# Mutating a nanobody against a STAS/SEC14 domain protein

The target was a STAS/SEC14 domain-containing protein from Xanthomonadaceae, and the binder was a nanobody (VHH) of 112 residues.

Target sequence: MAEPTFRIEYQRNGDTLRARFSGDNSALDTLVACWMALAEELRRDPPAALLVVDEMQGAAPDPDELAQFVQSMVGLGFEGVRVAYVEAYALQVPEAEVGEILAREQGFQVRVFGNEAAAAVWLRHGMA

Starting nanobody: EVQLVESGGGLVQAGGSLRLSCVASGIGANLLWAAWYRQPPGNERDWVATIFSSLTYYADSVKGRFTVSRDNAKNTLYLQMNSLEPEDTATYYCWDVTNNIWGQGTLVTVSS

Predicted complex (target, then binder):
């Protein structure tokens, strides 16, 4: 039984948790494993802001899988946390934007960015 | 339509054990991505455990005491609860994440 291959690096700075995802794997298996691990870390010392830098390689999940994924995150600790998601690969931005829409429909505070500097500004100023 | 029915709840003494079952029925019911949540009296629903394919995840408060598992032949999700504490008293719900269907819940009462 194979586990998804991924690495998460965490940094805490004030009330912000930064998580950098890297690795090669199928998108859904990796997505679930990464975000379950992130939820556990988040709950250890809940932040006001979460910065996710996604450098994962591999196929993105389809919209139905993204919807299931977003629903599965309910109650895990992300409610009330401002989440900035930085997509490292330009070709995956449209798929990340679908995830953003689905997450907002569930009441999460999520926004997708193409670069970390813009994400950091948004997290500090609360520009919705 | 997928339907979920939980069972196995009841009154148990602190330190005791219970096994909850969640039987799924209907076309497309497989519980490959499913979870247990619980709602203590007068409180919000809390996450307990998740199963995704062969992977399992647990809330910190139940790690080492609870085990989630699935019997594919019976289309049934289990929650084995050991070393029960009064704080585990709650209505336990099974959730099929894929179909976004909840069961009706089964009450667990742990007395001291």
């Amino acid at each position: 039984m194979a586990e998804p291959t991924f690495r998460i690096e965490y940094q805490r700075n004030g009330d912000t948790l930064r998580a950098r995802f890297s690795g090669d794997n199928s998108a859904l298996d990796t997505l679930v494993a990464c975000w379950m691990a992130l939820a556990e870390e988040l709950r250890r010392d809940p932040p006001a802001a979460l910065l996710v830098v996604d450098e994962m390689q591999g196929a993105a999940p389809d919209p139905d899988e993204l919807a299931q994924f977003v629903q599965s995150m309910v109650g895990l600790g992300f409610e009330g946390v401002r989440v900035a998601y930085v997509e490292a690969y330009a070709l995956q931005v449209p798929e990340a934007e679908v995830g953003e829409i689905l997450a907002r429909e569930q009441g999460f505070q999520v926004r997708v960015f193409g670069n970390e500097a813009a994400a950091a500004v948004w997290l500090r100023h609360g520009m919705a | 339509e997928v339907q979920l029915v939980e069972s196995g709840g009841g009154l148990v003494q602190a330190g005791g054990s219970l096994r909850l079952s969640c039987v799924a029925s209907g076309i497309g019911a497989n519980l490959l991505w499913a979870a247990w949540y619980r709602q203590p009296p007068g409180n919000e629903r809390d996450w307990v455990a998740t199963i995704f394919s062969s992977l399992t995840y647990y809330a910190d408060s139940v790690k080492g005491r609870f085990t989630v598992s699935r019997d594919n032949a019976k289309n049934t999700l289990y929650l084995q609860m050991n070393s029960l504490e009064p704080e585990d008293t709650a209505t336990y719900y099974c959730w099929d994440v894929t179909n976004n269907i909840w069961g009706q819940g089964t009450l667990v009462t742990v007395s001291s």

All structures and binding outcomes described here were computed, not measured. Residues are numbered sequentially along each chain, without an antibody numbering scheme.

## The site

The target offered two helical stretches, one running through L28, D29, V32, A33, M36, E40 and R43, the other through Q68, F69, Q71 and S72. The loop residues V74, G75 and L76 followed the second.

In the starting nanobody, W33 of CDR1 bridged the two stretches. CDR2 faced the first through F52 and Y57, while CDR3 faced the second through W95, V97, T98 and N100. From the framework, Y37 hydrogen-bonded to the backbone of target V74, and W47 lay against target M36, R43 and L76. Binder K63 formed a salt bridge with target E40, which also had the like-charged binder D60 nearby.

Each mutant was made from, and compared with, the baseline: the best design up to that point.

## W33Y

The W33Y mutant was predicted to bind more weakly, and the starting design remained the baseline. The tryptophan had rested against target V32, Q68, F69 and S72. With tyrosine, the nanobody could not be placed reliably, so its new contacts were unknown. The smaller ring may have been unable to span both helical stretches.

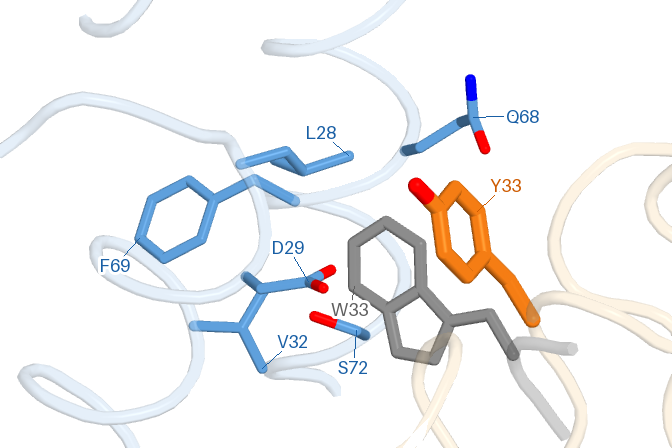
W33Y is shown with target L28, D29, V32, Q68, F69 and S72, with the old side chain in gray, the new one in orange and target residues in blue. In every panel, a dashed line is a polar contact in that particular model; the text goes by what most predictions agree on, which may be fewer bonds.

## L55F

Predicted binding was essentially unchanged by L55F, which was not kept. Neither leucine nor phenylalanine at this CDR2 position made a consistent contact with the target. The larger hydrophobic side chain apparently had nothing to bury itself against.

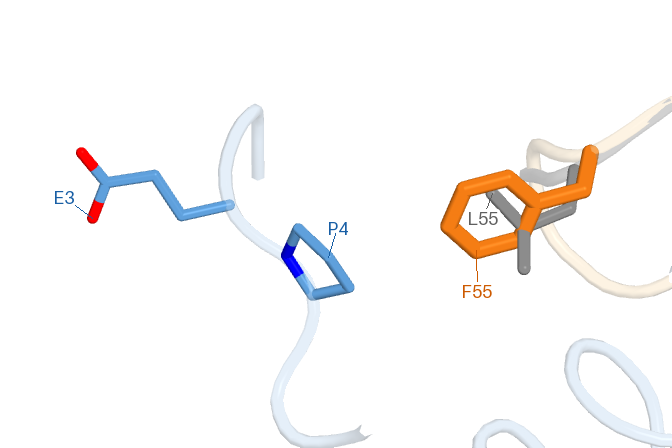
L55F is shown with target E3 and P4.

## W33Q

With W33Q, the nanobody was predicted to bind more weakly, and the mutation was dropped. No trustworthy arrangement of the complex emerged. Glutamine can form hydrogen bonds, but it probably could not replace the broad, flat surface that tryptophan had presented to target V32 and F69.

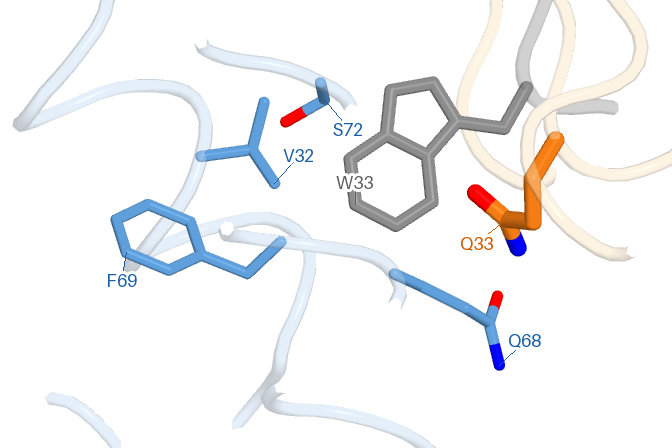
W33Q is shown with target V32, Q68, F69 and S72.

## V97P

V97P weakened predicted binding, so valine stayed. It had touched target S72, whereas the proline mutant's position on the target was uncertain. Proline restricts the backbone and lacks an amide hydrogen, so it may have disturbed the shape of CDR3.

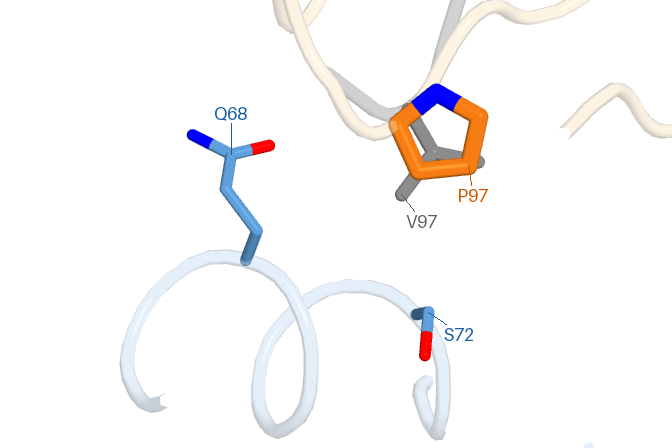
V97P is shown with target Q68 and S72.

## T98Q

The T98Q mutant was predicted to bind about as tightly as the baseline and was not adopted. Glutamine lay against target Q68, as threonine had, so the longer side chain found no new partner. The hydrogen bond from binder N100 to target Q71 disappeared without an evident net cost.

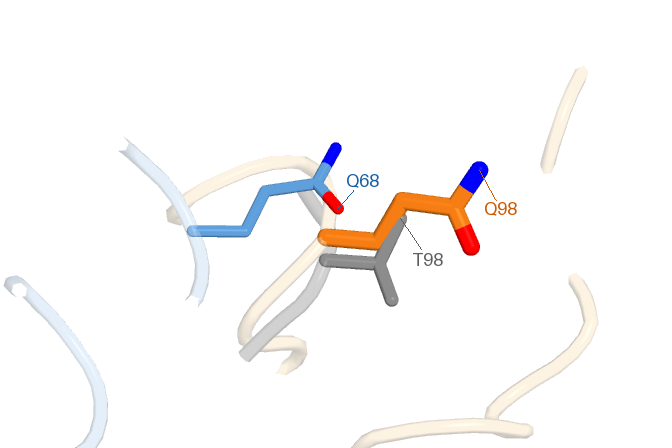
T98Q is shown with target Q68.

## W95R

W95R was predicted to bind more tightly and became the baseline. Tryptophan had leaned on target Q71 and S72 without hydrogen bonding. Arginine stayed against Q71 and hydrogen-bonded to both its side chain and its backbone. Binder V97 also gained contact with Q71, while N100 lost its hydrogen bond there.

Arginine carries hydrogen-bond donors at the end of a long, flexible chain. That probably suited a polar glutamine better than the mostly nonpolar indole ring had.

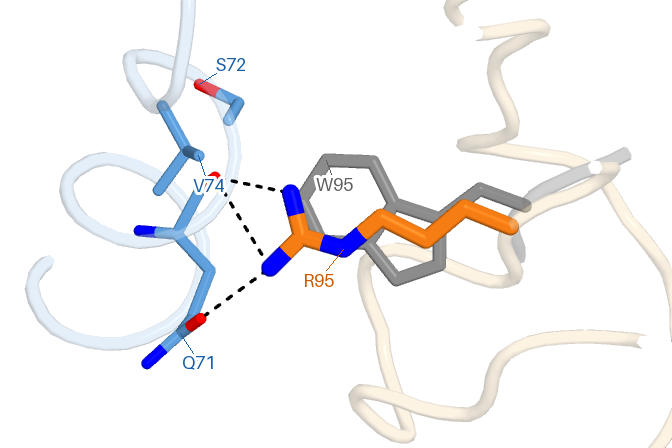
W95R is shown with target Q71, S72 and V74.

## Y57R

Much weaker binding was predicted for Y57R, and the baseline stayed at W95R. The tyrosine ring had covered target M36, but the arginine mutant gave no dependable model of the complex. Methionine sits well against aromatic rings, and a flexible, charged side chain was probably a poor substitute.

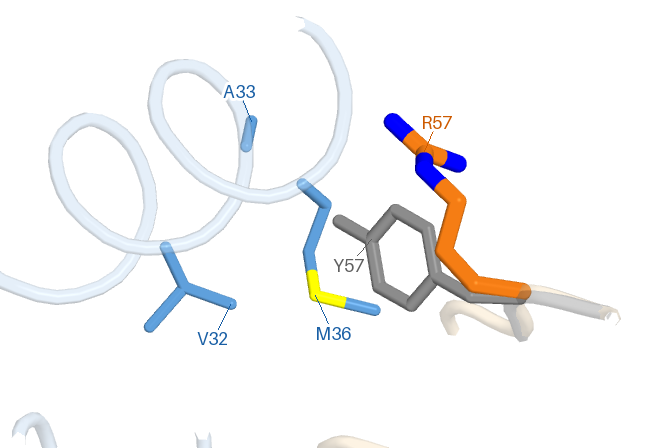
Y57R, laid onto the earlier design's pose, is shown with target V32, A33 and M36.

## F52Y

Adding F52Y tightened predicted binding, making W95R/F52Y the baseline. Phenylalanine had contacted target L28, D29 and V32. Tyrosine gave up L28, kept the other contacts and formed a hydrogen bond to D29.

The two side chains differ only by a hydroxyl, so the likely explanation was simple: the ring still covered the nonpolar V32, while the hydroxyl gave the neighboring carboxylate a partner.

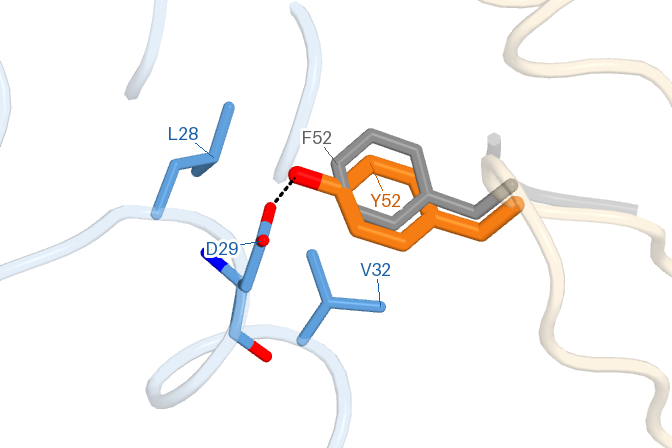
F52Y is shown with target L28, D29 and V32.

## V97N

The V97N mutant was predicted to bind far more weakly and was set aside. Valine had touched target Q71 and S72, but asparagine retained only S72. Binder R95 also lost its close packing with Q71, and W47 lost contact with target G75.

Although both target neighbors were polar, asparagine gained no hydrogen bond to them. A polar group that sheds water without finding a partner is costly, which may explain the result.

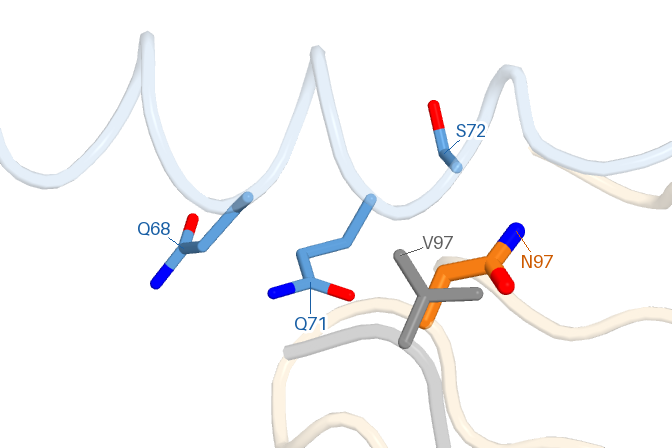
V97N is shown with target Q68, Q71 and S72.

## V97I

At the same position, V97I was predicted to bind more tightly and joined the baseline. Isoleucine contacted target Q71 and S72, just as valine had, so the contacts alone did not explain the gain. Its extra carbon may have filled the space better. Together with the proline and asparagine mutants, this suggested a preference for a branched, nonpolar side chain on an unconstrained backbone.

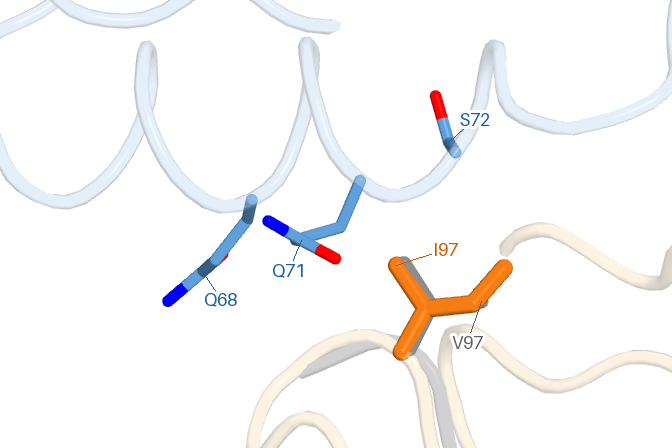
V97I is shown with target Q68, Q71 and S72.

## N100I

Tighter binding was predicted for N100I, and the baseline became W95R/F52Y/V97I/N100I. Asparagine, no longer hydrogen-bonded since W95R, had merely rested against target Q71. Isoleucine did the same, presumably at a lower cost of removing water.

The rest of CDR3 adjusted as well. I97 exchanged target Q71 for Q68, the T98 backbone gained a hydrogen bond to Q68, and R95 lost its bond to the Q71 backbone. The benefit may have come partly from this rearrangement.

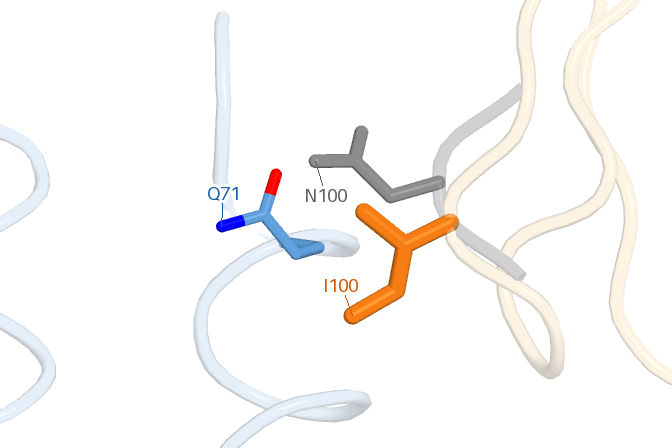
N100I is shown with target Q71.

## Y52P

Y52P sharply weakened predicted binding and was discarded. Tyrosine had hydrogen-bonded to target D29 and covered V32, whereas proline only grazed V32. Binder S53 took over hydrogen bonding to D29, and R95 regained its bond to the Q71 backbone. Binder T50 replaced W47 against target M36, and T98 lost its bond to Q68.

The new contacts did not make up for the losses, suggesting that the aromatic ring mattered along with the hydroxyl. Proline may also have strained CDR2.

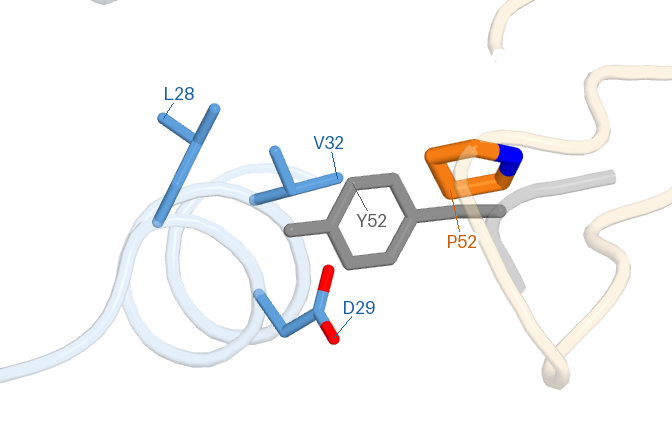
Y52P is shown with target L28, D29 and V32.

## R95W

Restoring tryptophan with R95W gave a mutant predicted to bind much more weakly, so arginine was retained. Tryptophan still touched target Q71 but did not reproduce arginine's hydrogen bond, and binder Y37 lost its packing with target V74. Arginine had now been preferred in two backgrounds, strengthening the inference that its bond to Q71 mattered.

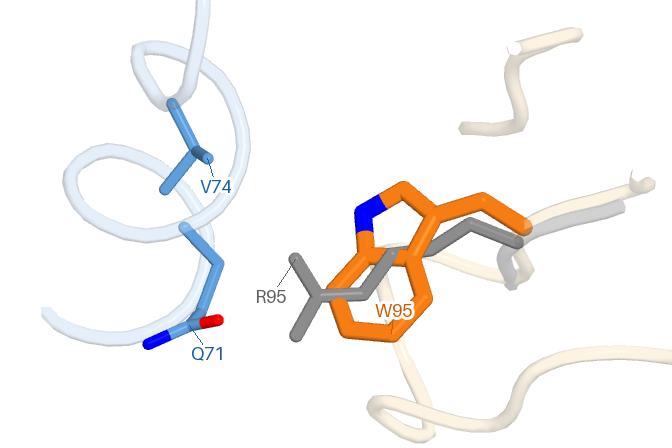
R95W is shown with target Q71 and V74.

## Y57V

For Y57V, the prediction was far weaker binding, and the baseline was unchanged. Valine scarcely reached target M36, which tyrosine had covered. Binder W47 also lost M36, although T50 gained contact with it. Arginine had offered length and valine nonpolar character, yet neither sufficed, so the broad aromatic face was probably what suited this methionine.

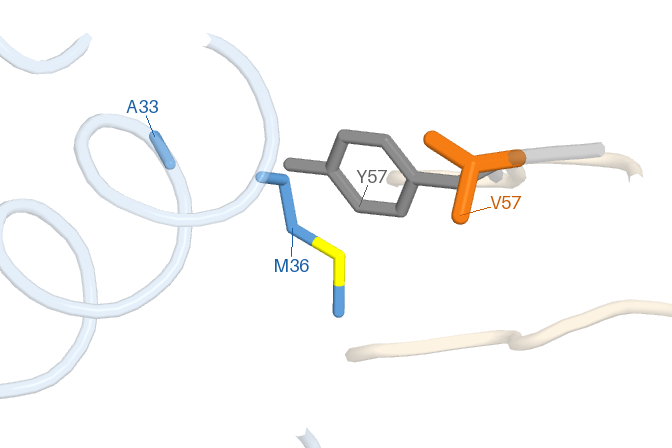
Y57V is shown with target A33 and M36.

## W33H

W33H was predicted to bind much more weakly and was not carried forward. In this baseline, tryptophan contacted target L28, V32, Q68, F69 and S72. Histidine made only a hydrogen bond to Q68.

Elsewhere, binder Y52 lost its bond to target D29, I97 left S72 and W47 left M36. Binder S53 and T98 gained hydrogen bonds to D29 and Q68 respectively, and T50 reached M36. These additions apparently could not repay the loss of a large buried ring.

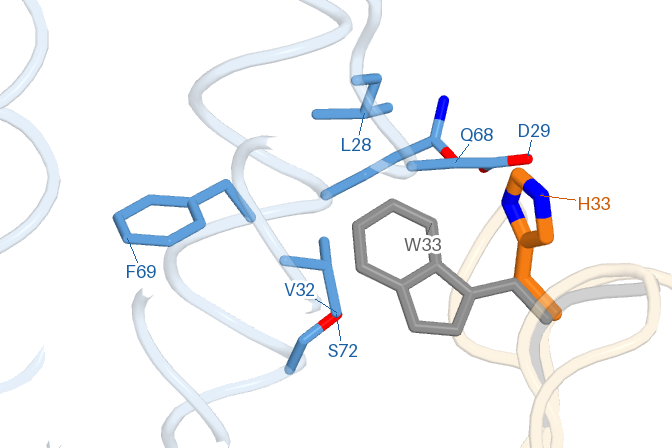
W33H is shown with target L28, D29, V32, Q68, F69 and S72.

## W33Y revisited

On the current baseline, W33Y was predicted to bind far more weakly, and tryptophan stayed. Of tryptophan's partners, tyrosine kept only target Q68. Binder T50 gained contact with M36, but Y52 lost its bond to D29, I97 lost contact with Q68 and T98 lost its backbone bond to Q68.

As with histidine, the disruption reached both CDR2 and CDR3. The full indole ring therefore seemed to seat the neighboring loops as well as making contacts of its own.

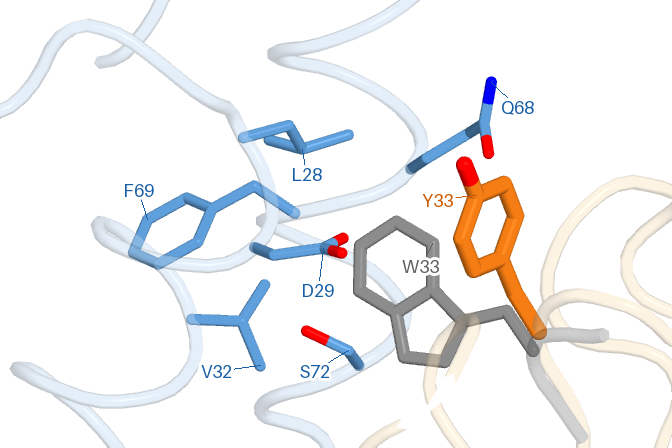
W33Y is shown with target L28, D29, V32, Q68, F69 and S72.

## T98L

The T98L mutant was predicted to bind more weakly and was not kept. Leucine preserved the backbone hydrogen bond to target Q68, so the contacts offered no explanation. Since glutamine had been tolerated in the starting design, this position may prefer a polar side chain, though the backgrounds differed.

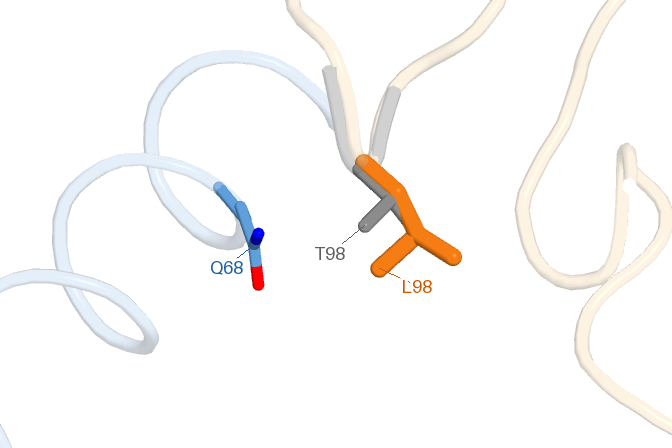
T98L is shown with target Q68.

## The resulting design

The best design overall carried F52Y/W95R/V97I/N100I. It was predicted to bind far more tightly than the starting nanobody, and its interface was modelled with confidence.

Final nanobody: EVQLVESGGGLVQAGGSLRLSCVASGIGANLLWAAWYRQPPGNERDWVATIYSSLTYYADSVKGRFTVSRDNAKNTLYLQMNSLEPEDTATYYCRDITNIIWGQGTLVTVSS

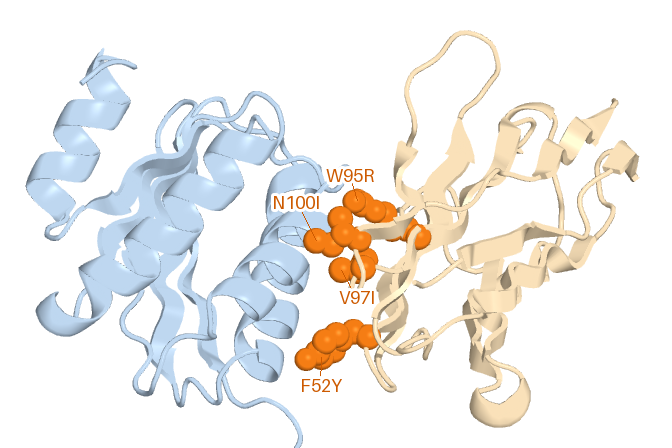
The whole final complex is shown with the target in pale blue, the binder in pale orange and the side chains that differ from the start as orange spheres.

## What this target wants from a binder

The predictions favor an aromatic core: tryptophan at binder position 33 to span target L28, V32, Q68, F69 and S72, tyrosine at 52 to cover V32 and hydrogen-bond to D29, and tyrosine at 57 over M36.

In CDR3, they favor arginine at 95 to hydrogen-bond to target Q71, with isoleucine at 97 against Q68 and S72 and at 100 against Q71. Even polar target residues can thus suit nonpolar partners. Threonine serves at 98, where the backbone bonds to Q68. Framework Y37, W47 and K63 also contact the target, but were never varied.

The predictions argue against smaller or polar replacements for W33, nonaromatic residues at 52 or 57, tryptophan at 95, proline or asparagine at 97, and leucine at 98. Extra bulk at 55 offered no predicted benefit. New hydrogen bonds were favored when the existing packing largely survived, but did not compensate for losing a ring from the core.